# Side-chain choices in a nanobody against a bacterial nucleotidyltransferase domain protein

The target is a nucleotidyltransferase domain-containing protein from a Gammaproteobacteria bacterium.

Target sequence: MLGDAAMTKAMLDTMEERTANRETVDAATVRIMDAFVERLGKADLPEVQRVLLYGSRARGNWHEESDVDIAVVFRGEAPRAFPFGLLRRLSRIAHEAMWATGCAIYPSAKPVFEAQIKEPSTAGNAAFFESLATEGIEWTPRNG

Starting nanobody, numbered sequentially along the chain: EVQLVESGGGLVQAGGSLRLSCVASGISISNDGLAWYRQPPGNERDWVATIRDDRTLYADSVKGRFTVSRDNAKNTLYLQMNSLEPEDTATYYCWDFDRDIWGQGTLVTVSS

Structure prediction before any mutation:
């Protein structure tokens, strides 16, 4: 496992490559991710560090009805109890984005925390956070 | 005063069926967007299905097995679950996303 500085550099290098490869992500996913990120930026939430696309839409093995899998990365440590309030707010934003883009594909958003990505081996579902670190595509605003 | 109440959960064998109900009181859900979510033990709450107007949408994992519907006269949202698998074990919640009102959940346990 990479240390904090090394993991941050590896993640940045991966994200720059994947951001540059945005054109390999299908048009429906682009529309949904843009709609989601736009609404996320207006929501009353704790500070979001980054937004990651993962799953089949990120890997390129999606089908037309595949969900758009989204990890919303918040600063700090994961609370011991699952952060239900964050999930509820992300779910509302996800449904708003789904309706705005034609109600055909669901943007499935999950709250994750920066510490879980930095040290996946200490998380309860380490394999998930390791895969997120390796296959996640950071979604930056188009004008950002 | 305003609430959504789920019912119909229980223990069922793999391959079986259950029908969940979500009865609204204090509001009319006839023009609202409604969804089912589920939370497996020890995991995150995940989206299952959405209905609004004449459109329905399903998560990949339940498509073809689950059917969401509503009866506006009874102010009730339904989830028909067929061909149940152990992975469907979860507490199921209904959600009126236009009003941001959640139910309390009903537990579904699918035994192998």
């Amino acid at each position: 496992m990479l240390g904090d500085a090394a993991m941050t550099k590896a993640m940045l290098d991966t994200m720059e490559e994947r951001t540059a490869n945005r054109e390999t992500v299908d048009a429906a996913t682009v529309r949904i991710m843009d709609a989601f990120v736009e609404r996320l930026g207006k929501a009353d939430l704790p500070e979001v560090q980054r937004v990651l696309l993962y799953g089949s839409r990120a890997r390129g093995n999606w089908h037309e009805e595949s969900d758009v899998d989204i990890a919303v990365v918040f600063r700090g440590e994961a609370p011991r109890a699952f952060p239900f309030g964050l999930l509820r707010r992300l779910s509302r934003i996800a449904h708003e984005a789904m309706w705005a883009t034609g109600c055909a594909i669901y943007p499935s958003a999950k709250p994750v925390f920066e510490a879980q990505i930095k040290e996946p081996s200490t998380a309860g579902n380490a394999a998930f956070f390791e895969s997120l670190a390796t296959e996640g595509i950071e979604w930056t605003p188009r004008n950002g | 005063e305003v609430q959504l109440v789920e019912s119909g959960g229980g223990l069922v064998q793999a391959g079986g069926s259950l029908r969940l109900s979500c009865v609204a009181s204090g509001i009319s859900i006839s023009n609202d967007g409604l969804a089912w979510y589920r939370q497996p033990p020890g995991n995150e709450r995940d989206w299952v299905a959405t209905i609004r107007d004449d459109r329905t949408l399903y998560a990949d994992s339940v498509k073809g097995r689950f059917t969401v519907s509503r009866d506006n006269a009874k102010n009730t949202l339904y989830l028909q679950m067929n061909s149940l698998e152990p992975e469907d074990t979860a507490t199921y919640y209904c959600w009126d996303f236009d009003r941001d009102i959640w139910g309390q959940g009903t537990l579904v346990t699918v035994s192998s």

All structures and binding outcomes here are computed predictions, not measurements.

## CDR2 and the target surface from H95 to Y106

Round 1 introduces L57F/A59N. The binder's L57 rests against target M98, C103, A104 and I105, while A59 grazes target D67. The prediction is essentially unchanged, so the starting design remains the current lead. F57 reaches only M98 and C103, and N59 stays peripheral, suggesting that the added bulk buys little.

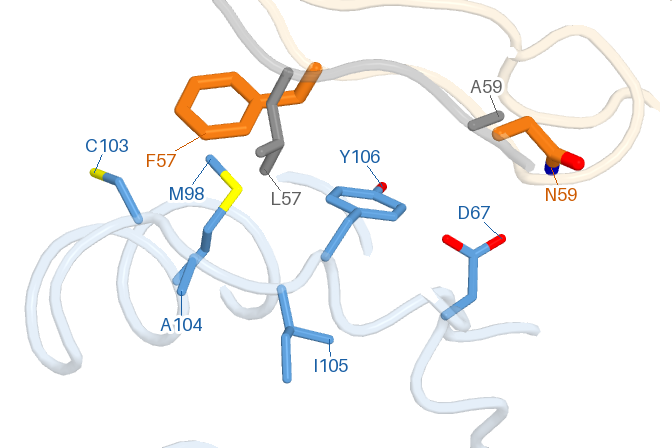
L57F/A59N near target D67, M98 and C103 to Y106, with old side chains gray, new ones orange and target residues blue. Only one of the repeated predictions is pictured each time, with dashes for its possible hydrogen bonds; only those that persist from model to model count as bonds in the text.

Round 2 combines R52K in CDR2 with F97T in CDR3. Both original residues touch target W99, and F97 also meets target H95 and hydrogen-bonds through its backbone to R92. The pair comes out ahead in the prediction and is carried forward. K52 keeps the W99 contact and T97 lies against H95. A smaller residue may fit better at 97, but either mutation could be responsible.

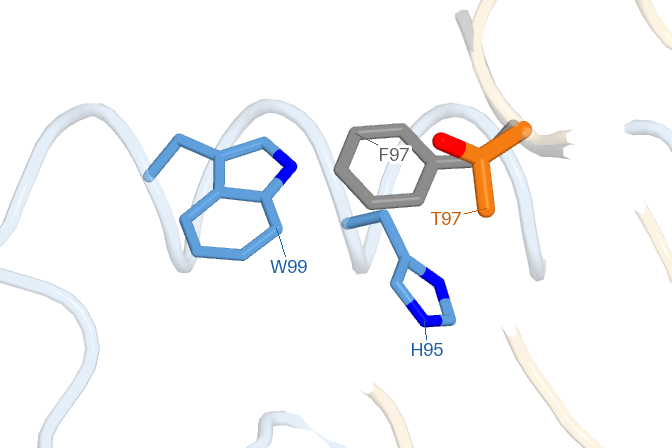
F97T beside target H95 and W99.

Round 3 tries R55G/L57M. The binder's R55 hydrogen-bonds to the target backbone at G102 and C103, and L57 covers target M98 and C103 to Y106. The modelled interaction gets much weaker, and no reliable binding arrangement emerges. Removing arginine's hydrogen bonds while reshaping a hydrophobic contact probably loosens CDR2.

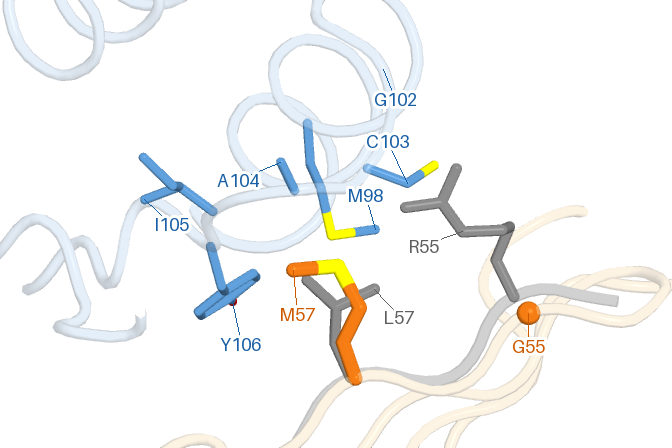
R55G/L57M with target M98 and G102 to Y106.

Round 4 makes the single mutation T50S, where threonine hydrogen-bonds to target H95 and leans on both H95 and W99. The variant is expected to be a stronger binder and becomes the current lead. Serine retains the hydrogen bond and the W99 contact, so the hydroxyl appears useful and the methyl dispensable. The contacts do not fully explain the gain, since binder Y37 and R45 lose target S91 and F84, respectively.

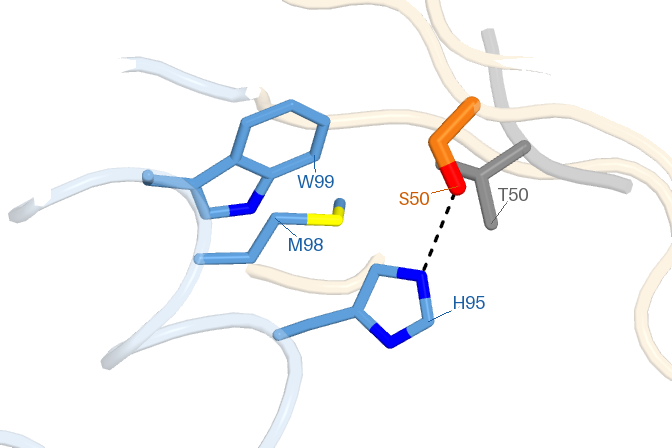
T50S among target H95, M98 and W99.

Round 5 tests S50H/T56L, replacing that serine and a threonine that only brushes target C103. This design falls far behind in the prediction and cannot be placed with confidence. Histidine may be too large for the space beside target H95, although L56 could contribute.

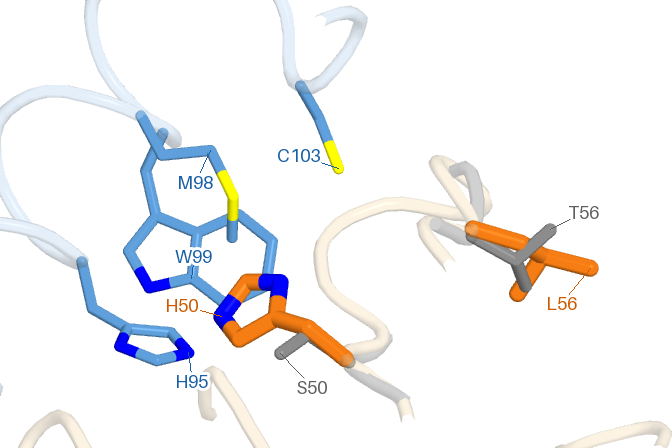
S50H/T56L laid onto the earlier design's pose, near target H95, M98, W99 and C103.

In round 6 the mutations are I51P/R55G. The binder's I51 scarcely reaches target W99, whereas R55 bonds to the backbone of target G102 and lies against C103. Predicted binding is far weaker, with no dependable model of the complex. Proline removes a backbone hydrogen-bond donor and glycine adds flexibility, so together they may distort CDR2.

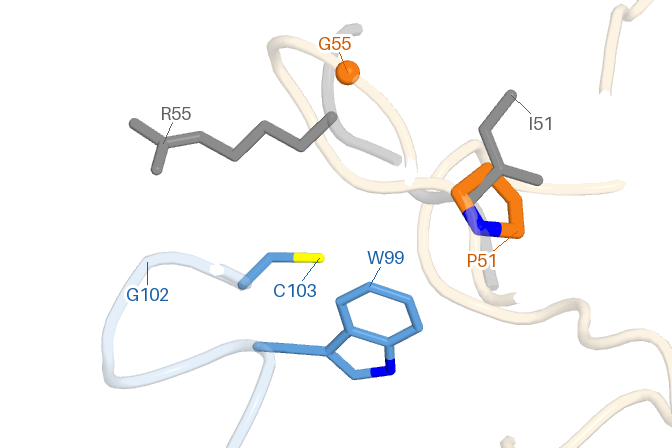
I51P/R55G superimposed on the earlier design's pose, with target W99, G102 and C103.

## CDR3 and CDR2 along the target helix

Round 7 pairs S50G with D100Y. The binder's S50 bonds to target H95, while D100 in CDR3 forms a salt bridge with target R88 and touches R92. The variant comes out far behind in the prediction, and its orientation is uncertain. Giving up both a hydroxyl and a negative charge facing arginines is a plausible cause.

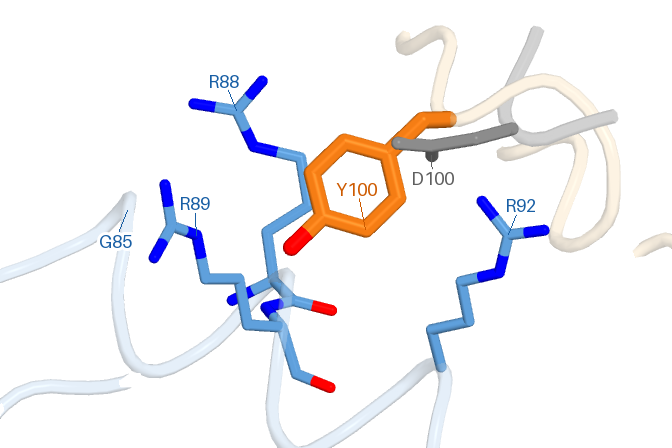
D100Y near target G85, R88, R89 and R92.

Round 8 introduces I51V/W95H. The binder's I51 is marginal to the interface, but its W95 lies across target S91, R92 and H95. A much weaker binder is expected. No trustworthy complex is available to inspect, though histidine probably cannot replace tryptophan's broad surface against the helix.

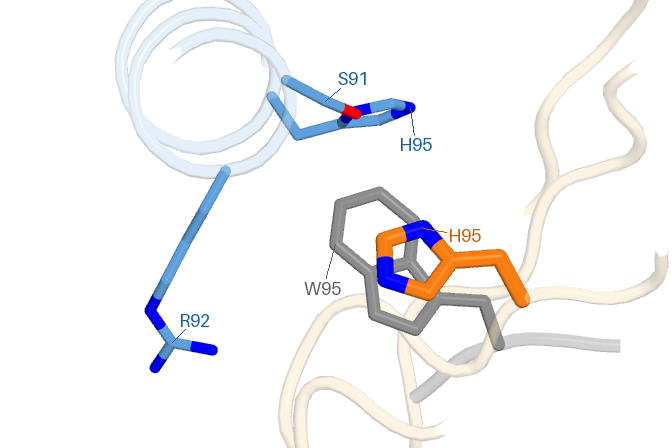
The binder's W95H mutation opposite target S91, R92 and H95.

## CDR1 and CDR2 around target M98 and W99

Round 9 applies R55G/L57A to the two side chains that together cover target M98 and G102 to Y106. The modelled interaction gets weaker. G55 hardly reaches C103, A57 keeps only M98, and binder K63 loses its salt bridge with target E65. New framework contacts from Y37 and R45 apparently cannot make up the difference.

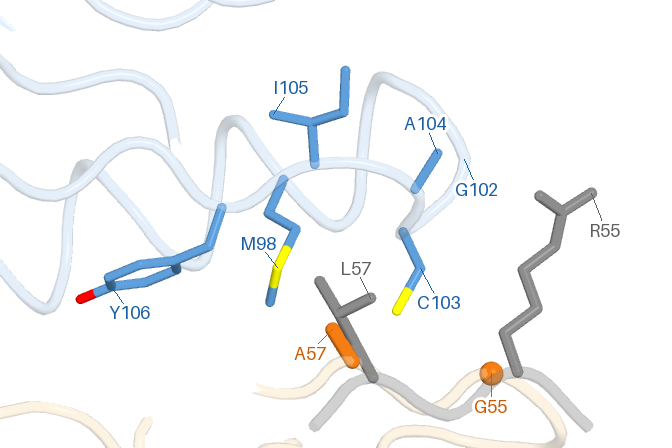
R55G/L57A against target M98 and G102 to Y106.

Round 10 brings in CDR1 with G33L/T56N. The original residues make only glancing contact with target W99 and C103, respectively. The design comes out behind in the prediction. L33 does press against W99, but the nanobody shifts, drawing its R55 off target C103 and its L57 off target I105 and Y106. The new contact seems to cost better ones.

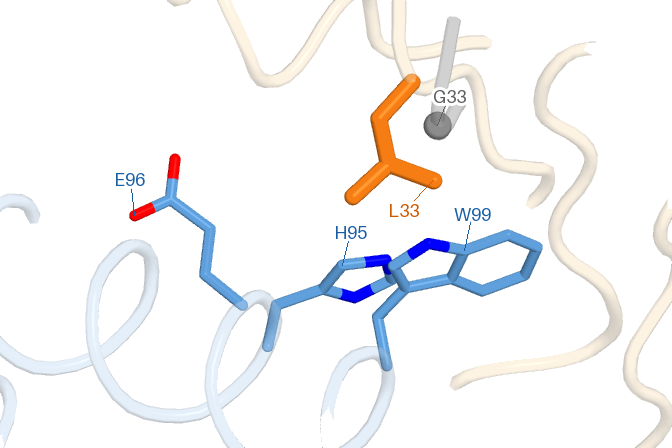
G33L beside target H95, E96 and W99.

Round 11 makes G33V/A35T in CDR1, where G33 skims target W99 and A35 skims target H95. Binding is predicted to weaken greatly, and the nanobody finds no convincing placement. These positions may lack room for branched side chains.

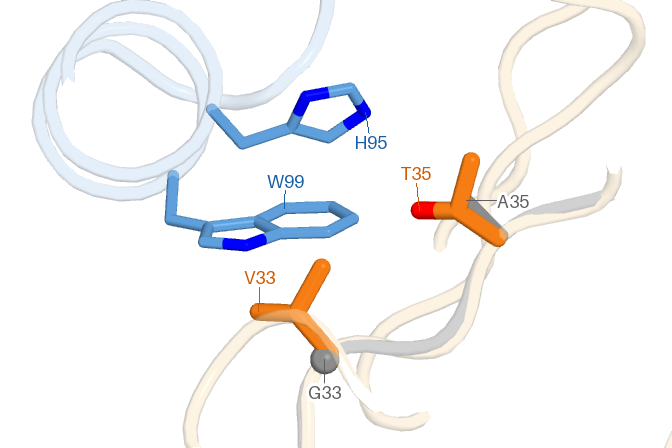
G33V/A35T laid onto the earlier design's pose, beside target H95 and W99.

Round 12 examines K52L/T56V. The binder's K52 rests on target W99, and T56 sits at the edge of target C103. The modelled interaction becomes much weaker. L52 still meets W99, V56 has no consistent partner, and the framework gains contacts, so the contacts explain little. These two positions may prefer polar side chains.

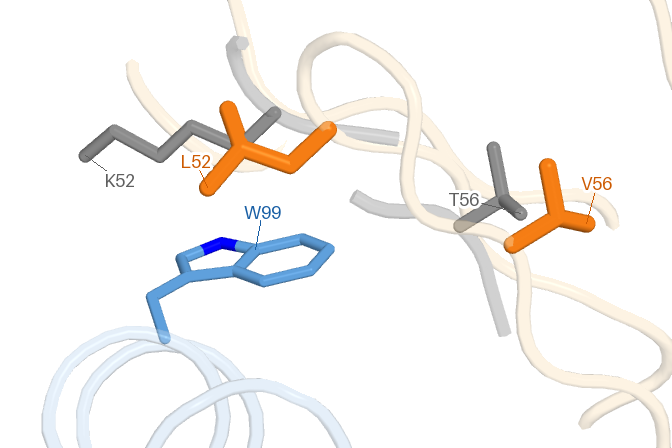
K52L/T56V with target W99.

## The CDR loops across the target helix and adjoining loop

Round 13 combines L57Y/W95R. The binder's L57 occupies the patch formed by target M98 and C103 to Y106, and W95 covers target S91, R92 and H95. The variant is expected to be a far weaker binder, and its geometry is unresolved. Arginine may be repelled by target R92, while tyrosine may fit the leucine's site poorly.

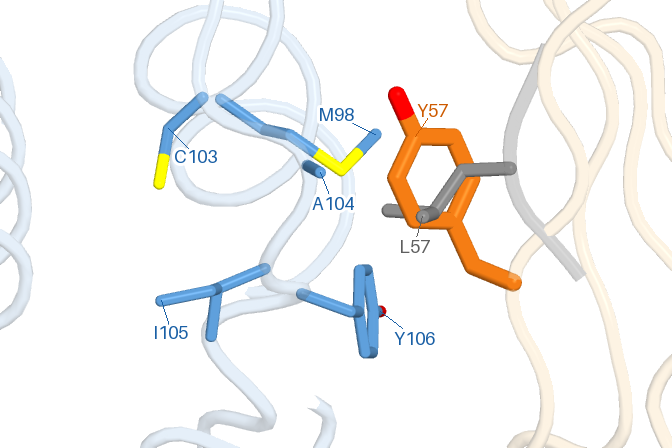
L57Y near target M98 and C103 to Y106.

Round 14 tests R55V/T97Y. The binder's R55 holds target G102 and C103, while T97 touches target H95 and hydrogen-bonds to W99 and, through its backbone, R92. The prediction puts this pair far behind. V55 contacts W99 instead, and Y97 keeps the backbone bond and lies against R92 and H95, but lacks the bond to W99. Binder Y37, S50 and L57 also lose some packing, which suggests a poorer overall fit despite new framework contacts.

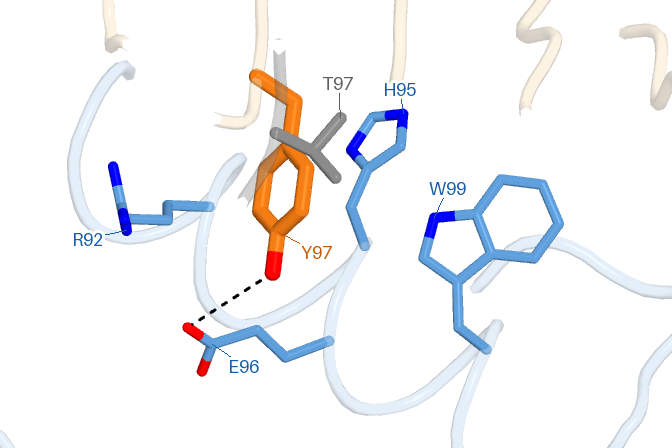
T97Y among target R92, H95, E96 and W99.

Round 15 introduces L34R/S50D. The binder's L34 has minimal contact with target W99, while S50 touches W99 and bonds to target H95. The modelled interaction weakens sharply, leaving no reliable bound structure. Position 34 usually points into a nanobody's core, so arginine may disturb the fold, and burying aspartate at 50 could also be costly.

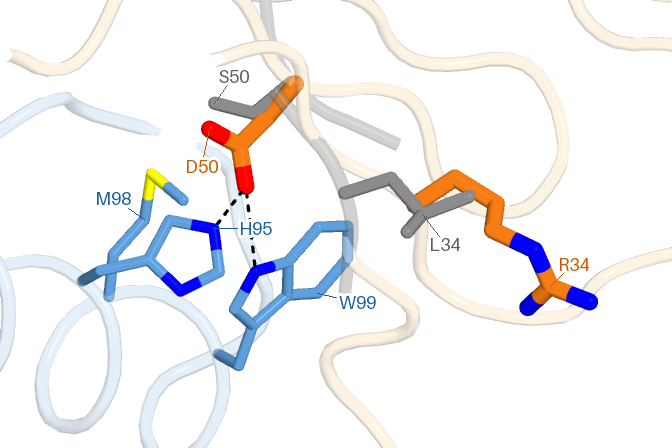
L34R/S50D near target H95, M98 and W99.

Round 16 makes D98P/D100E in CDR3. The binder's D98 forms a backbone hydrogen bond to target R92, and D100 pairs with target R88 while touching R92. This variant comes out far ahead in the prediction and becomes the current lead. P98 only grazes R92, but E100 forms salt bridges with both R89 and R92. Framework Y37, E44 and R45 gain contacts with target Y106, K110 and F84, respectively, although some packing on target H95 and W99 is lost. Glutamate's longer reach may suit the arginines and proline may stiffen the loop, but their contributions cannot be separated.

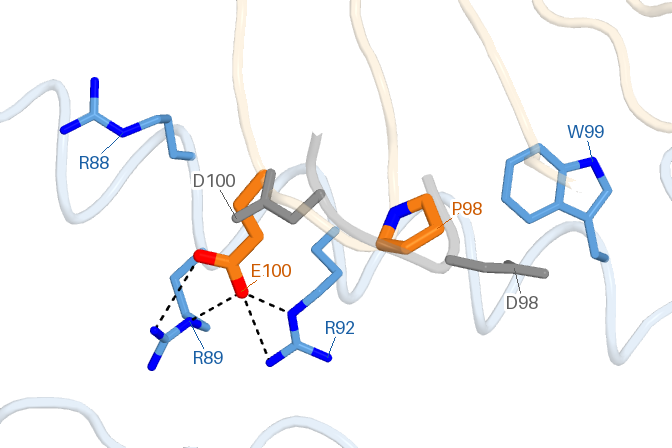
D98P/D100E with target R88, R89, R92 and W99.

## The complete interface

The best design overall carries T50S/R52K/F97T/D98P/D100E. Its interface is modelled with confidence, and it is expected to be a much stronger binder than the starting nanobody.

Final sequence: EVQLVESGGGLVQAGGSLRLSCVASGISISNDGLAWYRQPPGNERDWVASIKDDRTLYADSVKGRFTVSRDNAKNTLYLQMNSLEPEDTATYYCWDTPREIWGQGTLVTVSS

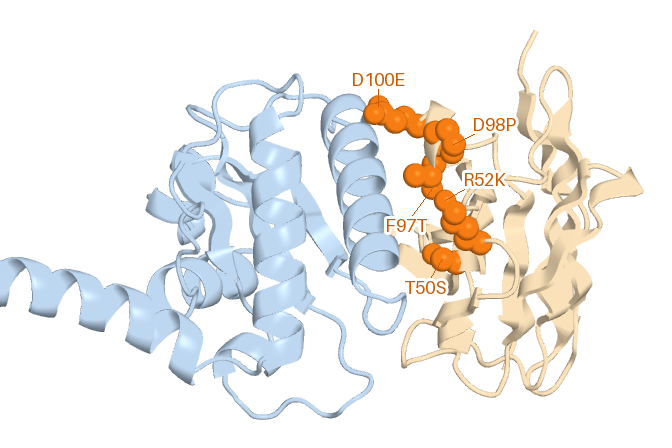
The final complex, with the target pale blue, the binder pale orange and the side chains that differ from the start shown as orange spheres.

Along the target's arginine-rich helix, the predictions favor a CDR3 that combines aromatic packing with negative charge: tryptophan at 95, threonine at 97, and glutamate at 100 together with proline at 98. In CDR2 they favor a small hydroxyl at 50 facing target H95, the only preference isolated by a single mutation. They also favor lysine at 52 against target W99, arginine at 55 beside target C103, and a sizeable hydrophobic residue such as leucine at 57. Framework Y37, E44, R45, W47, D60, K63 and W102 complete the modelled interface, although alternatives there are untested.

The changes to avoid are inferred from paired mutations. Designs fare worse in the prediction when they replace binder R55 or W95, enlarge positions 33 and 35, remove the hydroxyl at 50 or the charge at 100, or make 52 and 56 hydrophobic.